User: The target is a PhzF family phenazine biosynthesis protein from Actinomycetes: MTSLPRHRPFAQVDVFSAEPCRGNPVAVVLDGSDLTDEQMARFARWTNLSETTFVLPPTSPDADYRLRIFTPDRELPFAGHPTLGSARAWLAAGNSPHTPVLVQECAAGLVRIHPSPDDDAALAF

The starting design is a 66-residue minibinder: GKKKATVRLIFTNEETGRTGILELEIIFDSDDDEEVFERALKIVKPDLEPYEGMKVKVIITIEDDD

How does it sit?

Model: Every structure and binding change here is a computational prediction, not an observation. The binder's second strand pairs with a target strand, its Ile21 and Glu23 making backbone hydrogen bonds to target His114 and Arg112. Binder Leu9, Leu22, Leu24, Ile43 and Val44 gather around target Phe78, while binder Phe11, Tyr51 and Met54 meet target Phe16. From the binder's helix, Asp47 hydrogen-bonds to the backbone of target Gly80 and His81.

User: The first candidate is N13V+L24F. Binder Asn13 has no lasting contact, and Leu24 touches target Phe78 and Val111. What is the expected effect on binding?

Model: It is expected to enhance binding, so this becomes the current lead. Val13 reaches target Phe16, and Phe24 adds target Ile113. The binder also shifts, changing its strand pairing. Extra hydrophobic contact probably helps, though neither edit is isolated.

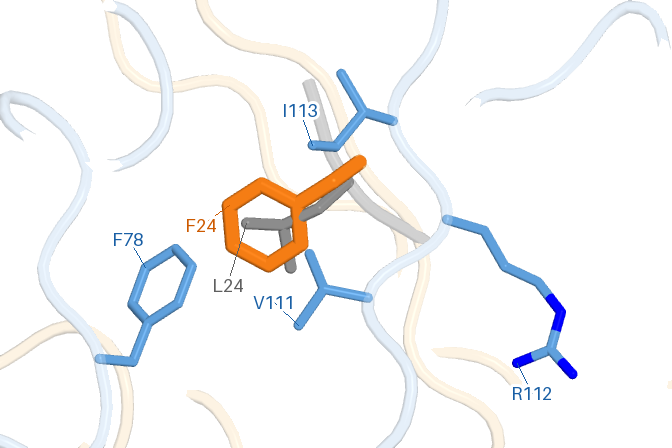
L24F near target Phe78, Val111 and Ile113, with the old binder overlaid on the new pose, the old side chain gray, the new orange and target residues blue. Only one of the repeated predictions is pictured each time, with dashes for its possible hydrogen bonds; some don't hold up in repeat predictions, and the text doesn't count them.

User: Next is E23D+F24L+E25S. Binder Glu23 now pairs with target His114 and Glu25 with target Arg112, while Phe24 touches target Phe78, Val111 and Ile113. Is it an upgrade?

Model: Yes, a predicted upgrade, and the current lead from here. The original pairing returns: Asp23 bonds to target Arg112's backbone and also to His114. Ser25 pairs with target Leu110, and Leu24 meets target Phe78, Ala108, Gly109 and Val111. The longer run of backbone bonds may explain the gain.

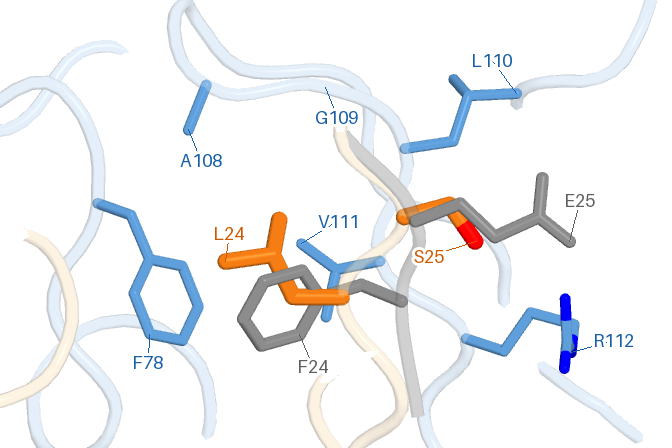
F24L+E25S near target Phe78, Leu110, Val111 and Arg112, with the old binder overlaid on the new pose.

User: Should I prioritize G20F+D47E? Binder Gly20 grazes target Phe125, and Asp47 touches target Ala79 and bonds to Gly80's backbone.

Model: There is no particular reason to, as predicted binding is about unchanged. Phe20 meets target Leu84 and Phe125, and Glu47 keeps the aspartate's contacts while adding target Phe78. Why the extra contact earns nothing is unclear.

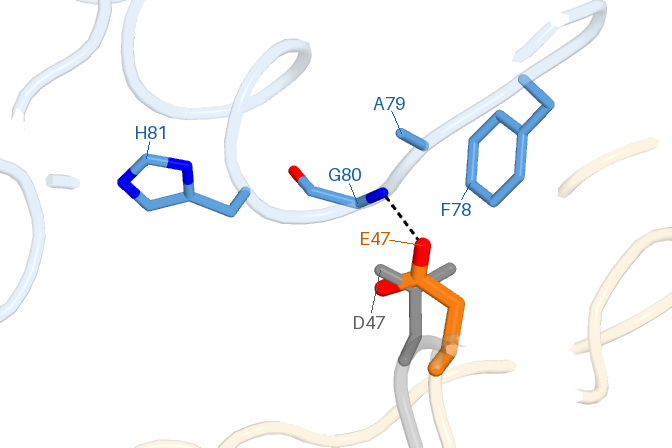
D47E beside target Phe78, Ala79 and Gly80.

User: In I26A+Y51D, binder Ile26 starts out brushing target Ala108, and Tyr51 touches target Asn24 and His81. How is the thermodynamic favourability of binding affected?

Model: It is predicted to go down. Asp51 keeps a hydrogen bond to target Asn24 but loses His81. Ala26 makes no lasting contact, and binder Leu24 leaves target Ala108 and Gly109. The smaller side chains probably loosen both areas.

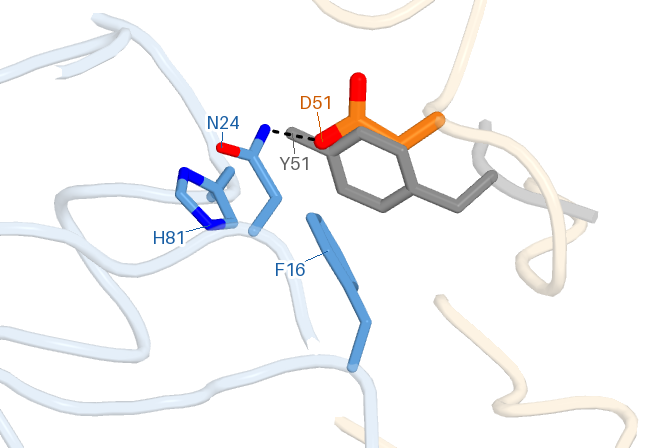
Y51D near target Phe16, Asn24 and His81.

User: Is E15R+D47E neutral? Binder Glu15 has no regular partner, and Asp47 holds target Ala79 and Gly80.

Model: No, it is predicted to be detrimental. Arg15 only skims target Ala18, and Glu47 keeps the same contacts. Binder Glu52 even gains a salt bridge to target Arg22, so the contacts do not explain the drop.

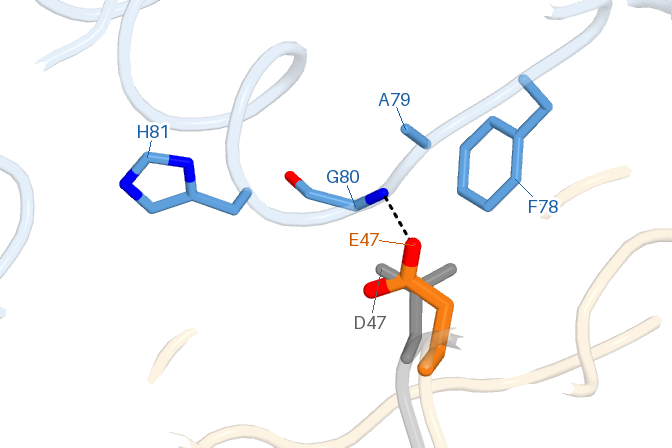
D47E with target Ala79, Gly80 and His81.

User: What should I expect from D23N+L24M? Binder Asp23 bonds to target Arg112 and His114, and Leu24 touches target Phe78, Ala108, Gly109 and Val111.

Model: It is expected to diminish binding greatly. Asn23 keeps those bonds, but Met24 loses target Ala108 and Gly109, and binder Ser25 unpairs from target Leu110. The end of the strand may be fraying, and losing the negative charge near target Arg112 could also matter.

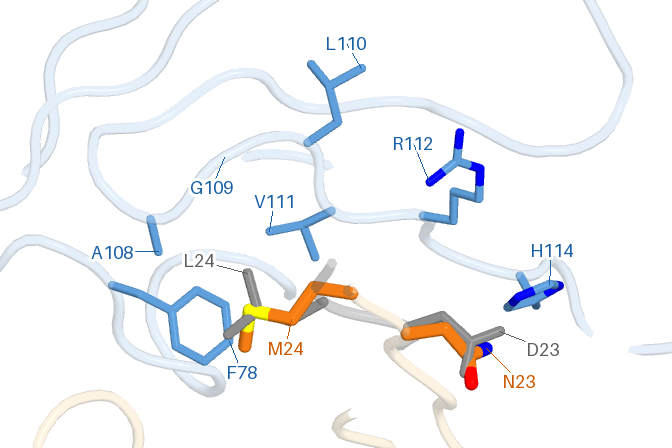
D23N+L24M along target Phe78, Leu110, Val111, Arg112 and His114.

User: Is K42A+D47E+D65A an upgrade? Of these binder residues, only Asp47 engages the target, at Ala79 and Gly80.

Model: No, a large predicted downgrade. Glu47 keeps those contacts, neither alanine engages the target, and binder Tyr51 leaves target His81. So small a change at the interface does not account for the size of the loss.

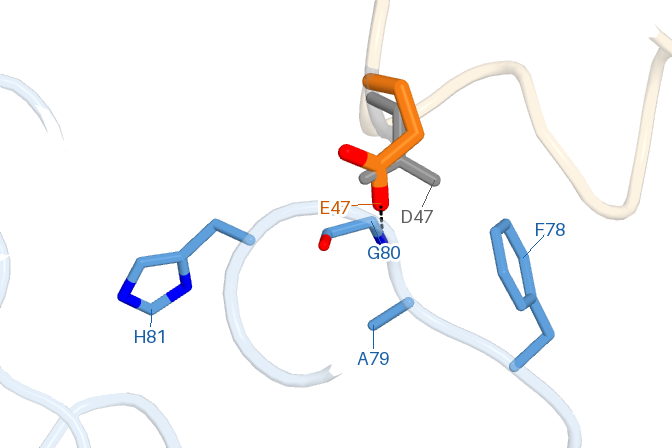
D47E near target Phe78, Ala79 and Gly80.

User: Should I prioritize G20F+M54I? Binder Gly20 only brushes target Phe125, and Met54 rests against target Phe16.

Model: Yes, predicted binding rises, and this becomes the current lead. Phe20 nestles among target Val15, Phe16, Leu84 and Phe125, while Ile54 stays on target Phe16. Filling that hydrophobic patch is a plausible cause. However, G20F brought no gain alongside D47E, where its ring reached less of the patch, so the accompanying edit seems to matter.

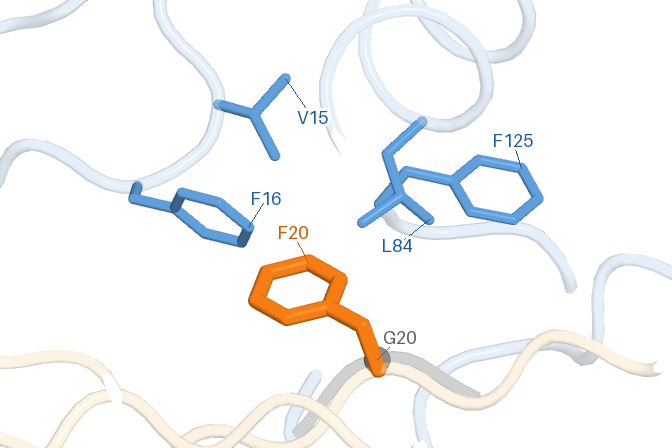
G20F among target Val15, Phe16, Leu84 and Phe125.

User: How does D47Y+Y51A affect the favourability of binding? Binder Asp47 touches target Ala79 and bonds to Gly80, and Tyr51 now meets target Phe16, Asn24 and His81.

Model: It falls sharply in the prediction. Tyr47 lies against target Phe78 and Ala79 without the hydrogen bond, Ala51 loses its hold, and binder Val44 leaves target Phe78. Removing a polar anchor and an aromatic contact together probably undermines this side of the interface.

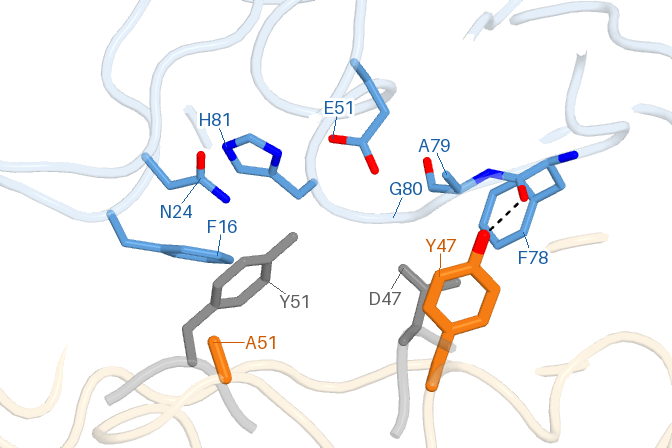
D47Y+Y51A near target Phe16, Asn24, Phe78, Gly80 and His81.

User: Is F11Y+D47E+D66N neutral? Binder Phe11 touches target Phe16, Gly80 and Leu84, Asp47 holds target Ala79 and Gly80, and Asp66 has no partner.

Model: Yes, about neutral as modelled. Tyr11 keeps target Phe16 and Leu84 but loses Gly80, Glu47 adds target Phe78, and Asn66 stays unengaged. These conservative swaps appear to preserve the main contacts.

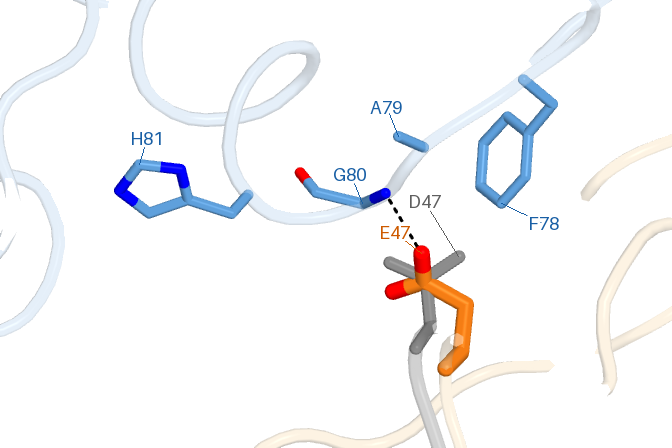
D47E next to target Phe78, Ala79 and Gly80.

User: What is the expected effect of F11Y+F37Y? Binder Phe11 lies against target Phe16, Gly80 and Leu84, while Phe37 makes no lasting contact.

Model: Essentially none is expected. Tyr11 keeps the phenylalanine's partners, and Tyr37 gains none. The ring seems to do the work at binder position 11, with the hydroxyl tolerated.

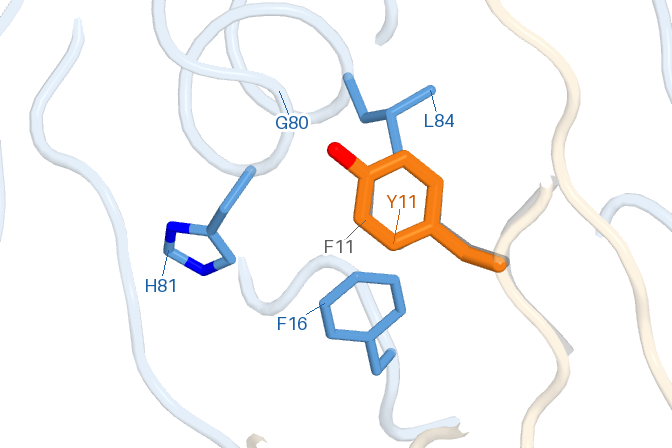
F11Y among target Phe16, Gly80 and Leu84.

User: Is D47E+I59T an upgrade? Binder Asp47 sits at target Ala79 and Gly80, and Ile59 is not engaged.

Model: No, more of a predicted sidegrade. Glu47 retains the backbone hydrogen bond and reaches target Phe78, while Thr59 gains no partner. Either acid can apparently accept that bond, though no candidate with glutamate has improved on the current lead.

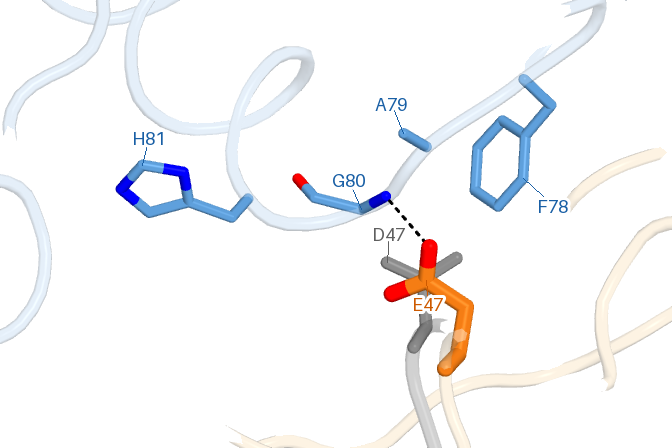
D47E alongside target Phe78, Ala79 and Gly80.

User: Should I prioritize F20Y+D23K+I43M? Binder Phe20 touches target Val15, Phe16, Leu84 and Phe125, Asp23 bonds to target Arg112 and His114, and Ile43 skims target Phe78 and Ala108.

Model: No, predicted binding falls steeply. Tyr20 loses target Val15 and Leu84, Lys23 touches target His114 but forfeits the hydrogen bonds, and Met43 only grazes target Phe78. The hydroxyl may suit the hydrophobic patch poorly, and target Arg112 may repel the lysine.

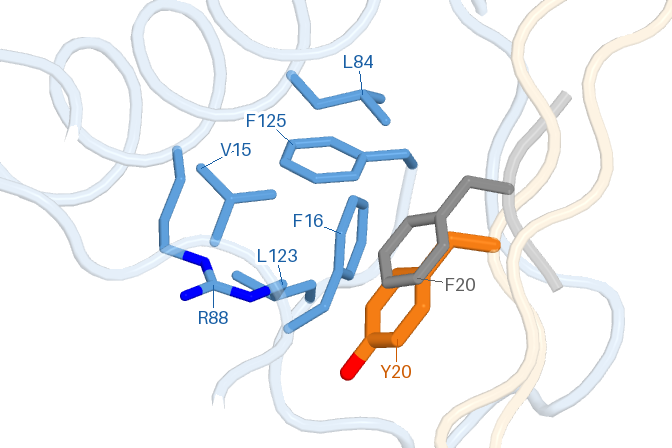
F20Y near target Val15, Phe16, Leu84 and Phe125.

User: What happens to favourability with R18L+D23Y+Y51H? Binder Arg18 forms a salt bridge with target Asp119 and bonds to Phe125's backbone, though it lies near the positive target Arg88. Binder Asp23 bonds to target Arg112 and His114, and Tyr51 touches target Phe16, Asn24 and His81.

Model: It is computed to go down. Leu18 and His51 both disengage. Tyr23 keeps the backbone pairing and leans on target Arg112 and His114, but no longer bonds to the histidine. The lost contacts probably outweigh any relief from charge repulsion.

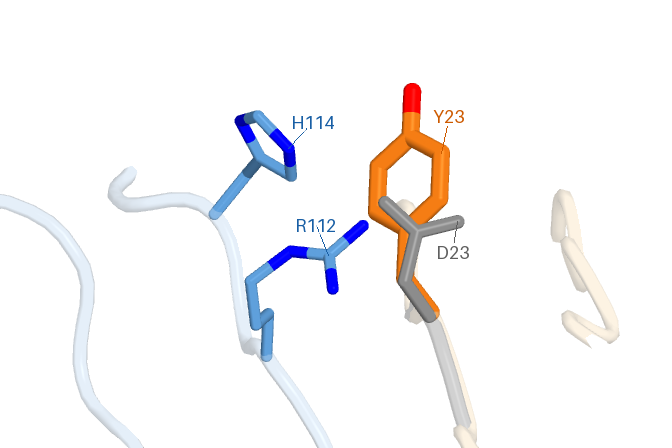
D23Y beside target Arg112 and His114.

User: Is G17N+I54L neutral? Binder Gly17 brushes target Asp118, and Ile54 touches target Phe16.

Model: Yes, it is predicted to be roughly neutral. Asn17 has no lasting partner, and Leu54 stays on target Phe16, suggesting that either branched hydrophobic residue serves. Binder Ile43 gains target Phe78, while binder Tyr51 loses target His81.

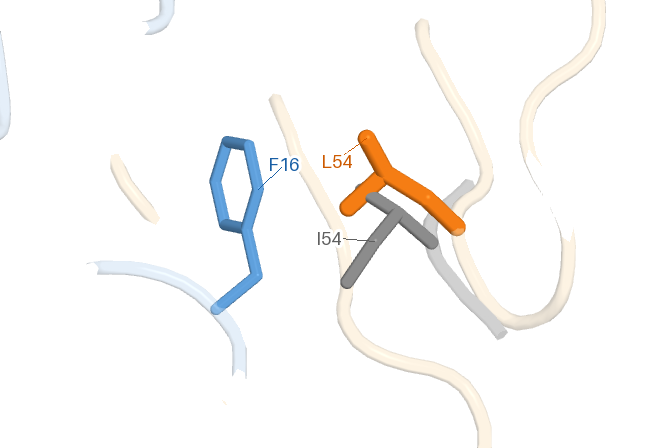
I54L against target Phe16.

User: What is expected of L9W+G17E+R18F? Binder Leu9 touches target Phe78, Gly17 skims target Asp118, and Arg18 bonds to target Asp119 and Phe125.

Model: Binding is expected to diminish greatly. The binder cannot be placed reliably, so any explanation is tentative. Tryptophan might crowd target Phe78, and adding an acid while removing arginine could be unfavourable beside target Asp118 and Asp119.

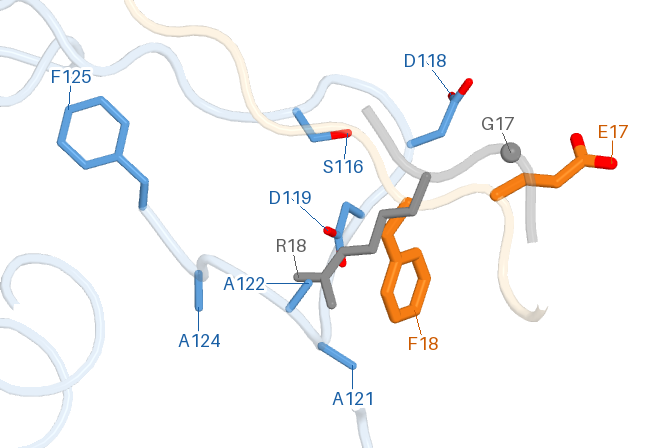
G17E+R18F with target Asp118, Asp119 and Phe125.

User: Is L9A+F20I+I21V an upgrade? Binder Leu9 meets target Phe78, Phe20 touches target Val15, Phe16, Leu84 and Phe125, and Ile21 pairs with target His114.

Model: No, a major downgrade in the prediction. Val21 preserves the pairing, but Ala9 loses target Phe78, and Ile20 retains only target Leu84. The smaller side chains probably leave both hydrophobic patches underfilled.

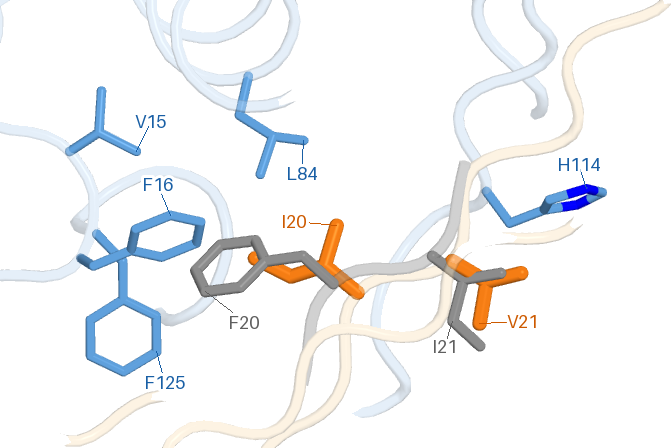
F20I+I21V near target Phe16, Leu84, His114 and Phe125.

User: Should I prioritize T19S+V44K? Binder Thr19 makes a backbone hydrogen bond to target Ser116, and Val44 touches target Phe78.

Model: No, predicted binding drops a long way. Ser19 merely grazes target Ser116 and Pro117, and Lys44 loses target Phe78. A charged residue likely fits that hydrophobic cluster badly, though the lost hydrogen bond may contribute too.

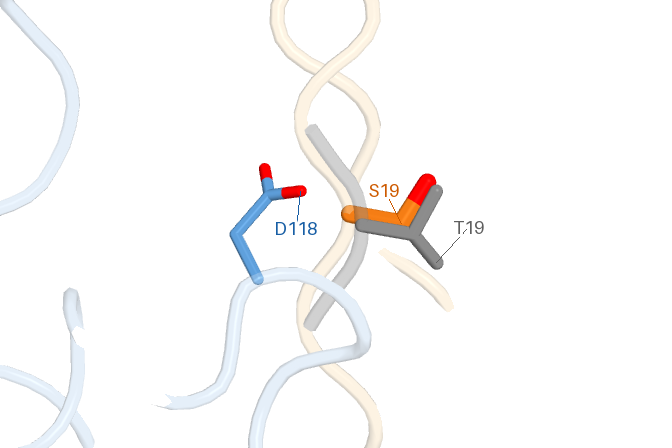
T19S near target Asp118.

User: Which design is best overall?

Model: The current lead, which carries N13V+G20F+E23D+E25S+M54I, with binder position 24 back to leucine. It is predicted to bind far better than the starting design, and its modelled interface is confident.

Its sequence is: GKKKATVRLIFTVEETGRTFILDLSIIFDSDDDEEVFERALKIVKPDLEPYEGIKVKVIITIEDDD

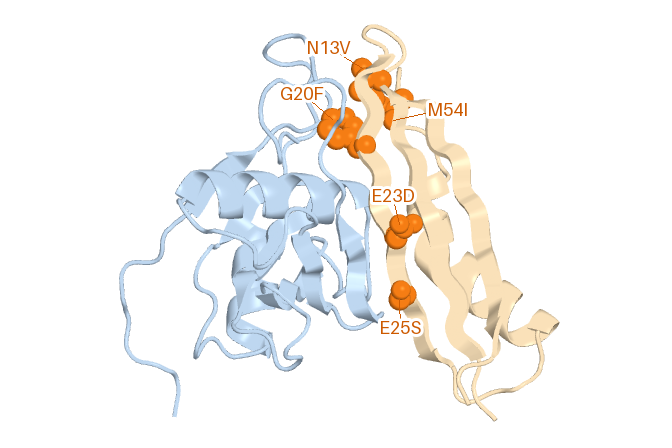
The whole final complex, with the target pale blue, the binder pale orange and side chains that differ from the start as orange spheres.

User: What does this target want from a binder?

Model: The predictions favor a paired strand flanked by hydrophobic contacts, although the edits came in groups and individual roles are inferred. Binder Ile21, Asp23 and Ser25 pair with target His114, Arg112 and Leu110, with aspartate the preferred side chain at position 23.

Target Phe78 is best surrounded by aliphatic residues, here binder Leu9, Leu22, Leu24 and Val44. The patch around target Phe16 and Leu84 favors phenylalanine at binder position 20, phenylalanine or tyrosine at 11, valine at 13, and isoleucine or leucine at 54. At the edges, the predictions favor an acid at binder position 47 for target Gly80's backbone, binder Tyr51 near target Asn24 and His81, binder Arg18 for target Asp119, and binder Thr19 by target Ser116.

They argue against shrinking the side chains at binder positions 9, 20 and 51, placing lysine at 23 or 44, and giving up the hydrogen bonds along the strand or at position 47.